Editing a minibinder against a DUF4440 domain-containing protein

The starting design was an 89-residue minibinder with three helices, set against a DUF4440 domain-containing protein from Verrucomicrobiales. Every structure and outcome described here came from a structure prediction model, and none was tested by experiment.

Target sequence: MRHKTRSAKLKARHVIQGLLCAFTLIIASCTQAAHQEQAGVEAFLNRYFSTWSAKDMDGYGSCFHPTARVTFVESGGSASSQGLTDFLHGQKIGHERSPEPMTEVPTGMKISGDGRVAQAEVRWKLTKGRSTVTGTDFFTLIKTSEGWKIGALIFYND

Starting binder sequence: MSIEDAERLVERILDQFDRAIARAGGDAERREEVFQRFKALLVRLGAEALEEGGEDSEPYIAFRKALAYLYPVKQTGLSFVSEAELAAE

Co-folded model of the target and the binder:
Amino acid sequence: MRHKTRSAKLKARHVIQGLLCAFTLIIASCTQAAHQEQAGVEAFLNRYFSTWSAKDMDGYGSCFHPTARVTFVESGGSASSQGLTDFLHGQKIGHERSPEPMTEVPTGMKISGDGRVAQAEVRWKLTKGRSTVTGTDFFTLIKTSEGWKIGALIFYND
Amino acid sequence: MSIEDAERLVERILDQFDRAIARAGGDAERREEVFQRFKALLVRLGAEALEEGGEDSEPYIAFRKALAYLYPVKQTGLSFVSEAELAAE
């Protein structure tokens, strides 16, 4: 009885340790999946800004879902909205007419999502020669078979 | 109207728009007035082209693209006219 009680205690300890290890592995796996998902959105958003800055309008356009709308919000609460085709035409013509290179870089990102949809609040800085503009992009992203795509962009400048 | 004529007119309109935005500078009310004036012009030209040739006509598409350009310029307030070109006026 004393020997059997000792043996049962040792088996119970190994079972408890096995459960704690399995729980730790499950938590680590969930944390890794969340980091990979967030890193995937971050990599996508970095490509969004880099393609625009490089004047790669095909690469830039491929970041959008075909049904995307882009909305600019003004300080008075009025807004203007464009469908994707018109938005991309305007961006392309803006690059073509600018006598100086324009670069837009992210300066901060806040990302959330569930792997199907993500939302991102992205601070940015646009530079053209000696001029700068700052602002904020609010993205709703959709996970597709081709990766992340922009479903909606609402933005303003400072 | 021919596509060549439409493209020349678009270039003149966008050049005038860029210069007007540059003169407005940081004055948000002046920039809004410029935007609305040029938007009204391009909407009218687009409507005329649409009536003449339909939505697939090259002049209509040219005016629609020109109209799309006004938004990023309004949104940034940046001038695309060089200081030398502006001074030559």
């Amino acid at each position: 009885m004393r020997h059997k009680t000792r043996s049962a205690k040792l088996k119970a300890r190994h079972v408890i340790q096995g459960l704690l290890c399995a729980f730790t592995l499950i938590i680590a796996s969930c944390t890794q999946a969340a980091h990979q998902e967030q890193a995937g959105v971050e990599a996508f958003l970095n490509r969004y800004f880099s393609t625009w800055s490089a004047k790669d309008m095909d690469g830039y356009g491929s970041c959008f879902h075909p049904t995307a709308r882009v909305t600019f919000v003004e300080s008075g609460g009025s807004a203007s909205s464009q469908g994707l085709t018109d938005f991309l035409h305007g961006q392309k013509i803006g690059h073509e007419r600018s006598p100086e290179p324009m670069t837009e870089v992210p300066t901060g990102m806040k990302i959330s999502g569930d792997g199907r949809v993500a939302q991102a609040e992205v601070r940015w800085k646009l530079t053209k020669g000696r001029s700068t503009v700052t602002g904020t992009d609010f993205f709703t992203l959709i996970k597709t078979s081709e990766g992340w795509k922009i479903g909606a962009l609402i933005f303003y400048n400072d | 109207m021919s596509i060549e004529d439409a493209e020349r007119l678009v270039e003149r309109i966008l050049d005038q728009f860029d210069r007007a935005i540059a003169r407005a500078g940081g004055d948000a009310e002046r920039r809004e007035e410029v935007f609305q004036r040029f938007k009204a012009l391009l909407v009218r030209l687009g409507a005329e082209a649409l009536e003449e040739g339909g939505e697939d006509s090259e002049p209509y598409i040219a005016f629609r693209k020109a109209l799309a350009y006004l938004y990023p310029v309004k949104q940034t307030g940046l001038s695309f006219v060089s200081e030398a070109e502006l001074a030559a006026e």

The binder's first helix faced target R97, offering it salt bridges from E11, D15 and D18. The third helix lay along the target helix that runs from D86 to R97, and its far end reached strand residues including target F72, E74 and F155. In the loop beyond, binder L78, S79 and F80 gathered around target K128. Each round made one edit to the parent, meaning the best design up to that point.

The first round tried K74->E in the third helix, where the lysine formed a salt bridge with target E74. The variant was a poorer predicted binder and was set aside. It could not be placed reliably on the target, so its contacts were unknown. A likely cause was the exchange of an attraction for a repulsion between two carboxylates.

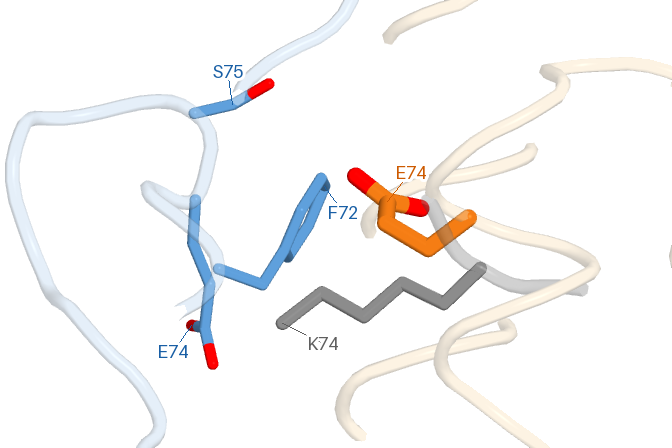
Binder edit K74->E, with the old side chain in gray, the new one in orange, and target F72, E74 and S75 in blue. Here and below, any dashes link polar atoms that lie close in one sampled model; a bond that most other predictions lack is treated as absent in the text.

Next, Y69->F removed the hydroxyl from a third-helix tyrosine that rested against target I93, G94 and R97. This was predicted to impair binding severely, and the parent stayed. No dependable pose emerged. Since the ring was retained, the hydroxyl appeared to matter, although the tyrosine's packing contacts did not show why.

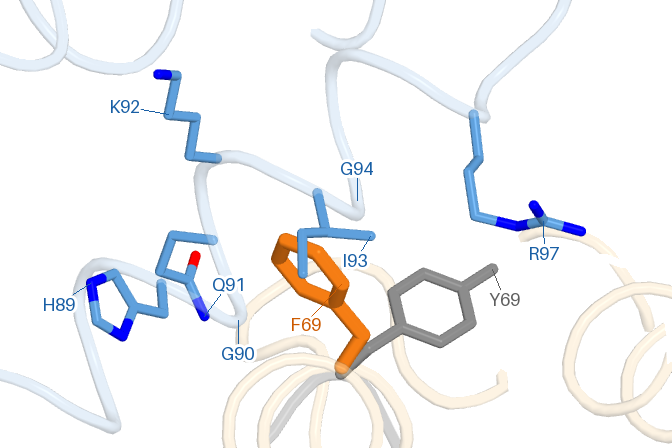
Binder edit Y69->F, with the variant laid onto the parent's pose near target G90, I93, G94 and R97.

In the first helix, D18->S replaced an aspartate that paired with target R97. The result was far inferior by the score and was dropped. Its position on the target was uncertain, but serine is shorter and uncharged, and probably could not hold the arginine as the aspartate had.

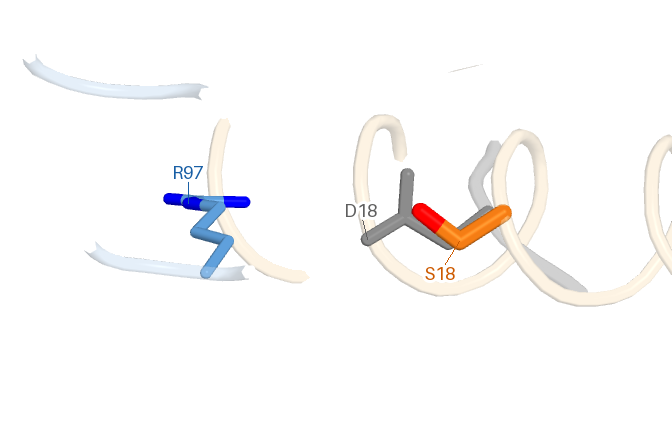
Binder edit D18->S beside target R97.

E11->L took another salt-bridge partner of target R97 and made it hydrophobic. The edit was predicted to be damaging and was not kept. With no trustworthy pose to inspect, the simplest inference was that leucine offered nothing polar to the arginine's charged tip.

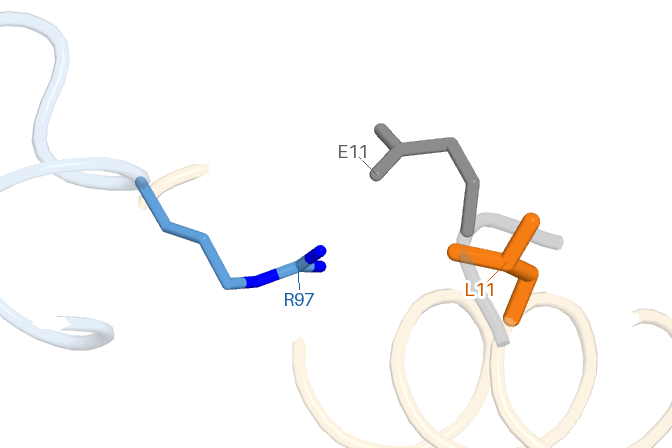
Binder edit E11->L beside target R97.

D15->N changed the aspartate between those two positions, also salt-bridged to target R97, into its neutral amide. This design was a better predicted binder and became the parent. N15 still engaged R97, now through a hydrogen bond. With binder E11 and D18 about a helical turn to either side, removing the middle charge may have eased repulsion among the acids while preserving a polar contact.

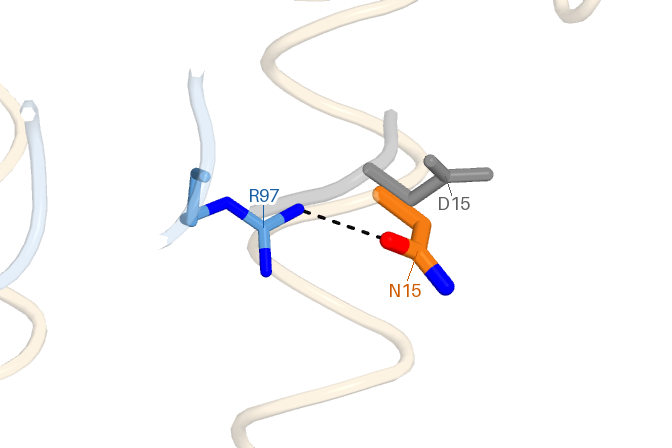
Binder edit D15->N beside target R97.

On the parent carrying N15, L78->P altered a loop leucine that lay against target K128 and V133. It was predicted to destabilize the complex greatly and was discarded. The variant had no reliable placement. Proline restricts the backbone and lacks leucine's reach, so it may have both distorted the loop and given up hydrophobic packing.

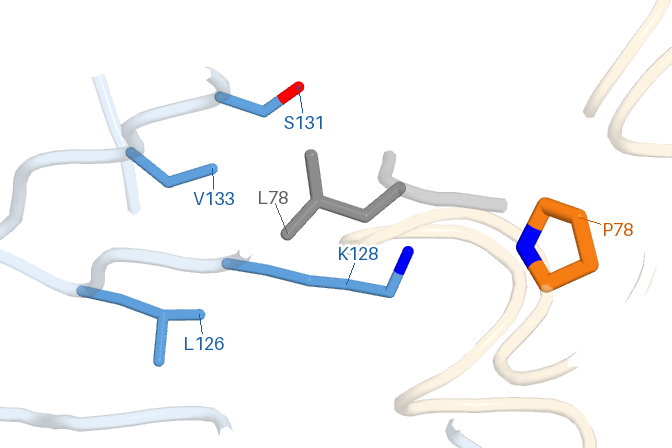
Binder edit L78->P, with the variant laid onto the parent's pose near target L126, K128, S131 and V133.

Y69->Q returned to the tyrosine lying over target I93, G94 and R97, this time substituting a flexible amide. The variant was a much poorer predicted binder, so the tyrosine remained. Again the pose was unresolved. Neither a plain ring nor a polar side chain without a ring had served here, which suggested that the site favored tyrosine's combination of the two.

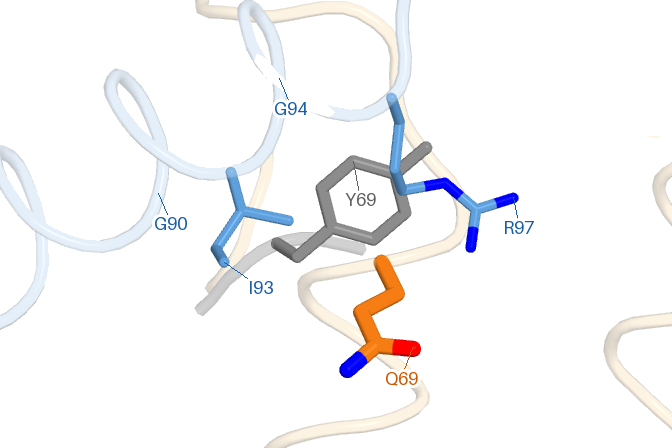
Binder edit Y69->Q near target G90, I93, G94 and R97.

One turn along the third helix, P72->F replaced a proline that touched target G90. The design was far superior by the score and became the parent, now carrying N15 and F72. The new ring kept the contact with G90 and extended to target W52, Q91, G94 and M102. Glycines leave room on a helix surface, and the phenylalanine probably filled that room while reaching the hydrophobic tryptophan and methionine. Removing a proline may also have steadied the binder's helix.

Neighboring contacts adjusted as well. Binder A68 met target H89, binder K74 added packing against target E74, and binder Q75 gained a hydrogen bond to target Q82, which binder Y71 no longer touched.

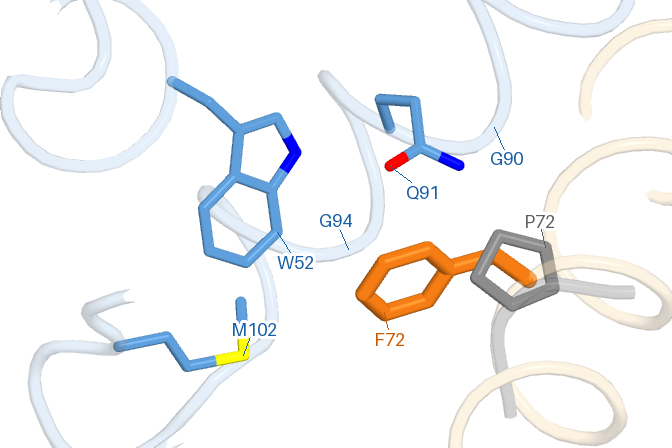
Binder edit P72->F among target W52, G90, Q91, G94 and M102.

F80->Y added a hydroxyl to the loop phenylalanine that sat against target S98, M102 and K128. Predicted binding was essentially unchanged, and the parent was retained. The tyrosine kept those partners and also touched target P99, while binder F72 lost contact with target W52 and binder L78 with target L126. The gain and the losses may have offset each other.

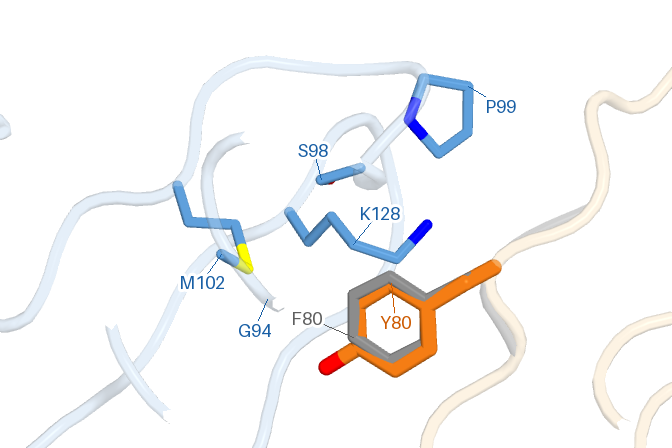
Binder edit F80->Y near target S98, P99, M102 and K128.

E11->D shortened the glutamate that formed a salt bridge with target R97. The edit was predicted to be tolerated but brought no advantage, and it was not carried forward. Aspartate made the same bridge, presumably because the long, flexible arginine could accommodate a shorter partner.

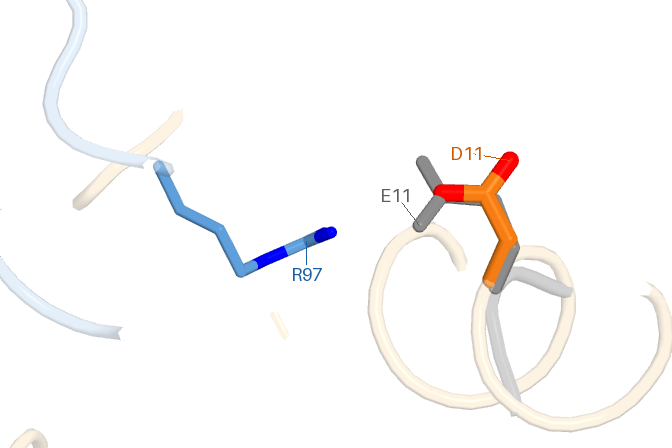
Binder edit E11->D beside target R97.

L14->A trimmed a first-helix leucine that leaned on target R97. The variant was level with the parent by the score, and the leucine stayed. Alanine only grazed the arginine, which implied that this packing contributed little in the current parent.

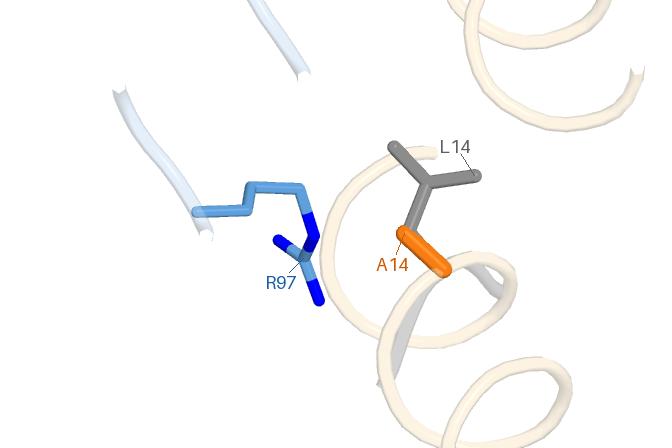
Binder edit L14->A beside target R97.

K65->F put an aromatic ring in place of a third-helix lysine that lay against target H89. It was predicted to be highly damaging and was rejected. The binder shifted on the target, with F65 meeting target H65, I142, K149 and G151, and binder A68 losing target H89. An exposed hydrophobic ring may have favored a different patch, or fitted poorly at the original one. Either way, its new contacts came with a less favorable arrangement overall.

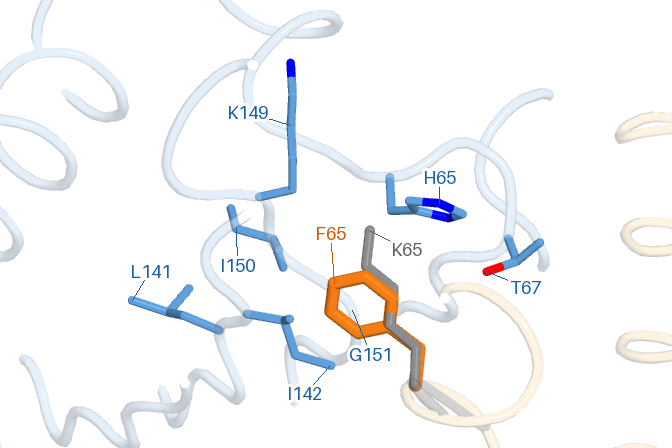
Binder edit K65->F, with the parent laid onto the new pose near target H65, I142, K149 and G151.

E11->Q removed the charge from the glutamate paired with target R97 while keeping its length. This was predicted neither to improve nor to impair binding, and the parent stood. Glutamine formed a hydrogen bond with the arginine. Taken with the aspartate and leucine variants, this suggested that position 11 needed polarity more than charge, though leucine had been tried on an earlier parent.

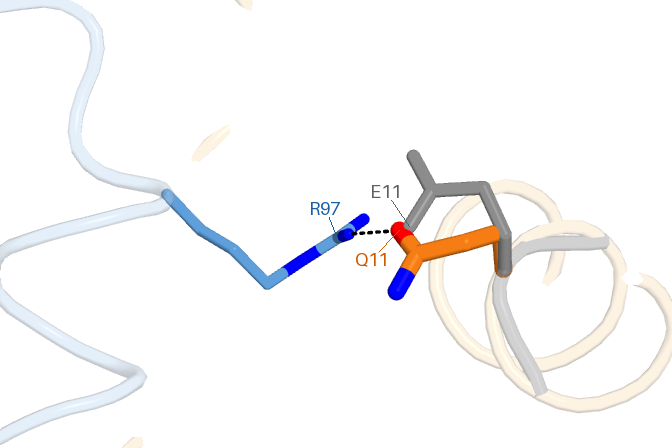
Binder edit E11->Q beside target R97.

G77->R added a long, charged side chain at a loop glycine that only brushed target N157. The design was comparable to the parent by the score and was not adopted. The arginine lay against N157 and hydrogen-bonded both to it and to the backbone of target D158. Such bonds at the end of the target chain may only have repaid the cost of ordering a flexible side chain and displacing its water.

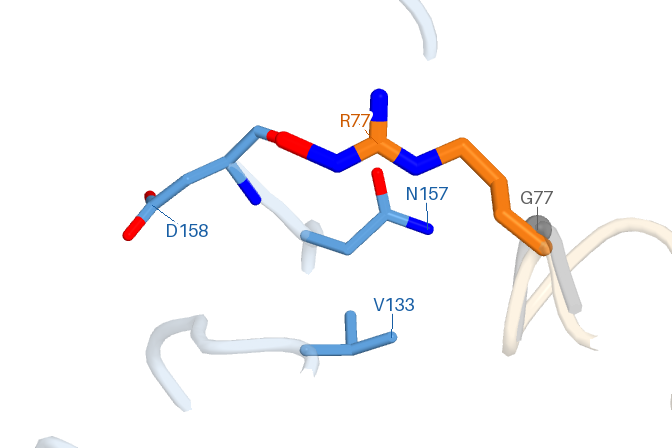
Binder edit G77->R near target V133, N157 and D158.

At the end of the third helix, T76->S removed a methyl group from a threonine in contact with target L126. The predicted stability of the complex hardly moved, and the threonine was kept. Serine made only glancing contact with target V133 and N157, so the threonine's packing seemed to be dispensable.

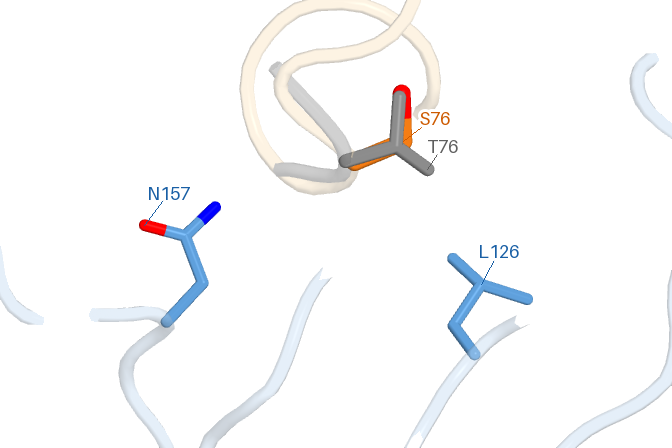
Binder edit T76->S near target L126 and N157.

K74->Y replaced the lysine that both lay against target E74 and formed a salt bridge with it. The variant was an equally good predicted binder and did not displace the parent. Tyrosine rested on target F72 and E74 and hydrogen-bonded to the glutamate. Elsewhere, binder Y71 traded target S80 for Q82, and binder T76 gained a backbone hydrogen bond with target N157. Set beside K74->E, this suggested that a hydrogen-bond donor could stand in for the positive charge, whereas an acid was a poor match.

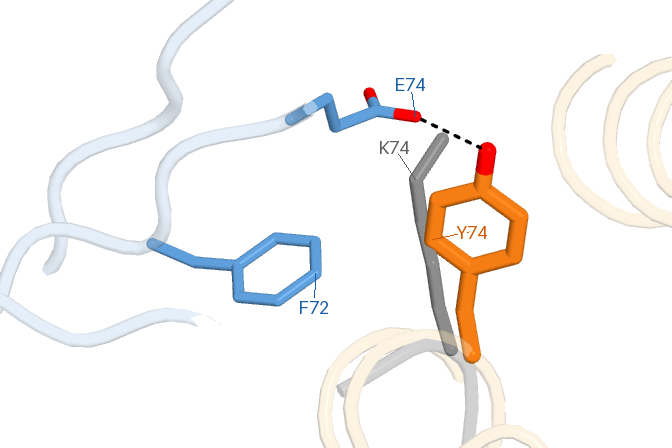
Binder edit K74->Y near target F72 and E74.

F72->L put a smaller hydrophobic side chain where the binder's ring touched target W52, G90, Q91, G94 and M102. The edit was predicted to be tolerated, with no clear gain, so phenylalanine remained. Leucine covered target G90, Q91 and G94 without reaching W52 or M102, and binder F80 picked up a contact with G94. This refined the reading of P72->F: its benefit probably came more from covering the target helix, or from removing the proline, than from the ring's longer reach.

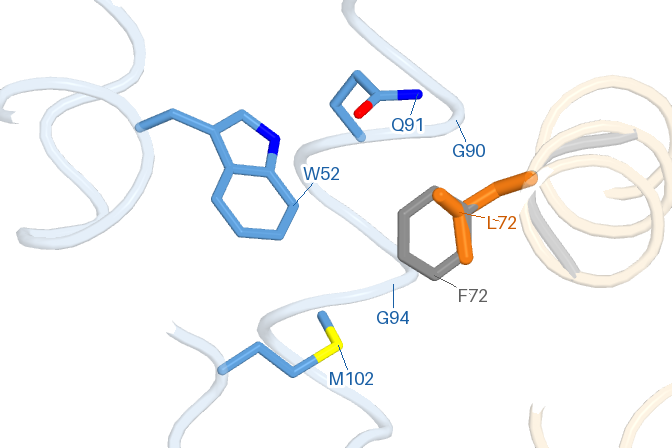
Binder edit F72->L among target W52, G90, Q91, G94 and M102.

In the second helix, E32->R reversed the charge of a glutamate that sat close to the similarly charged target E74. Predicted binding stayed about the same, and the edit was not kept. The arginine found no consistent partner on the target. The apparent repulsion had probably cost little, and no salt bridge arose in its place.

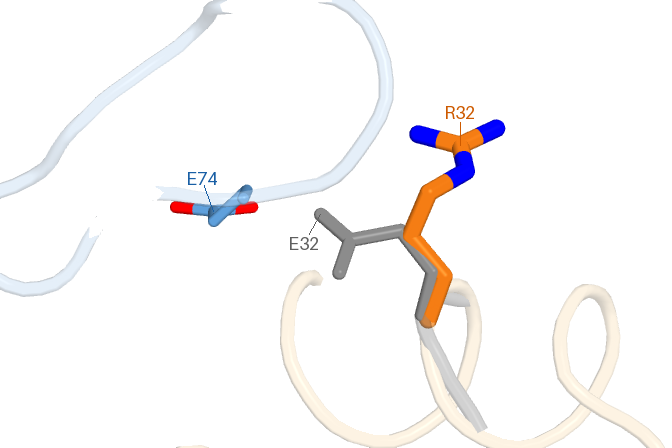
Binder edit E32->R with target E74.

The best design overall carried D15->N and P72->F. It was a far better predicted binder than the starting design, and its interface was modelled with confidence.

Final binder sequence: MSIEDAERLVERILNQFDRAIARAGGDAERREEVFQRFKALLVRLGAEALEEGGEDSEPYIAFRKALAYLYFVKQTGLSFVSEAELAAE

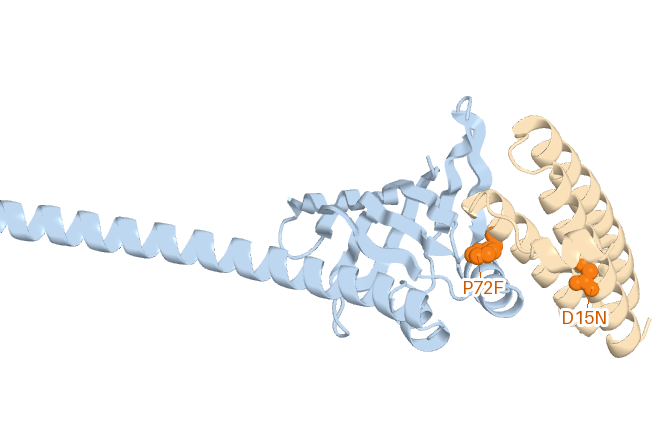
The whole final complex, with the target in pale blue, the binder in pale orange, and the side chains from D15->N and P72->F as orange spheres.

The predictions favored a binder that covered the target helix around G90 and G94 with substantial side chains. That meant phenylalanine or leucine in preference to proline at binder position 72, and tyrosine at 69, where both phenylalanine and glutamine were predicted to be very damaging. Around target R97, they favored a polar group of binder residues: aspartate at 18, neutral asparagine at 15, and an acid or amide at 11. Target E74 was suited by lysine or tyrosine at binder position 74. In the binder's loop, leucine at 78 and either phenylalanine or tyrosine at 80 supplied the packing around target K128.

The predictions also argued against serine at binder position 18, leucine at 11, glutamate at 74, proline at 78 and phenylalanine in place of K65. They were indifferent to the edits tried at 14, 32, 76 and 77, even where new contacts appeared. What they rewarded was fuller hydrophobic cover of the target helix and polar partners for its arginine, apparently without too many negative charges crowded together.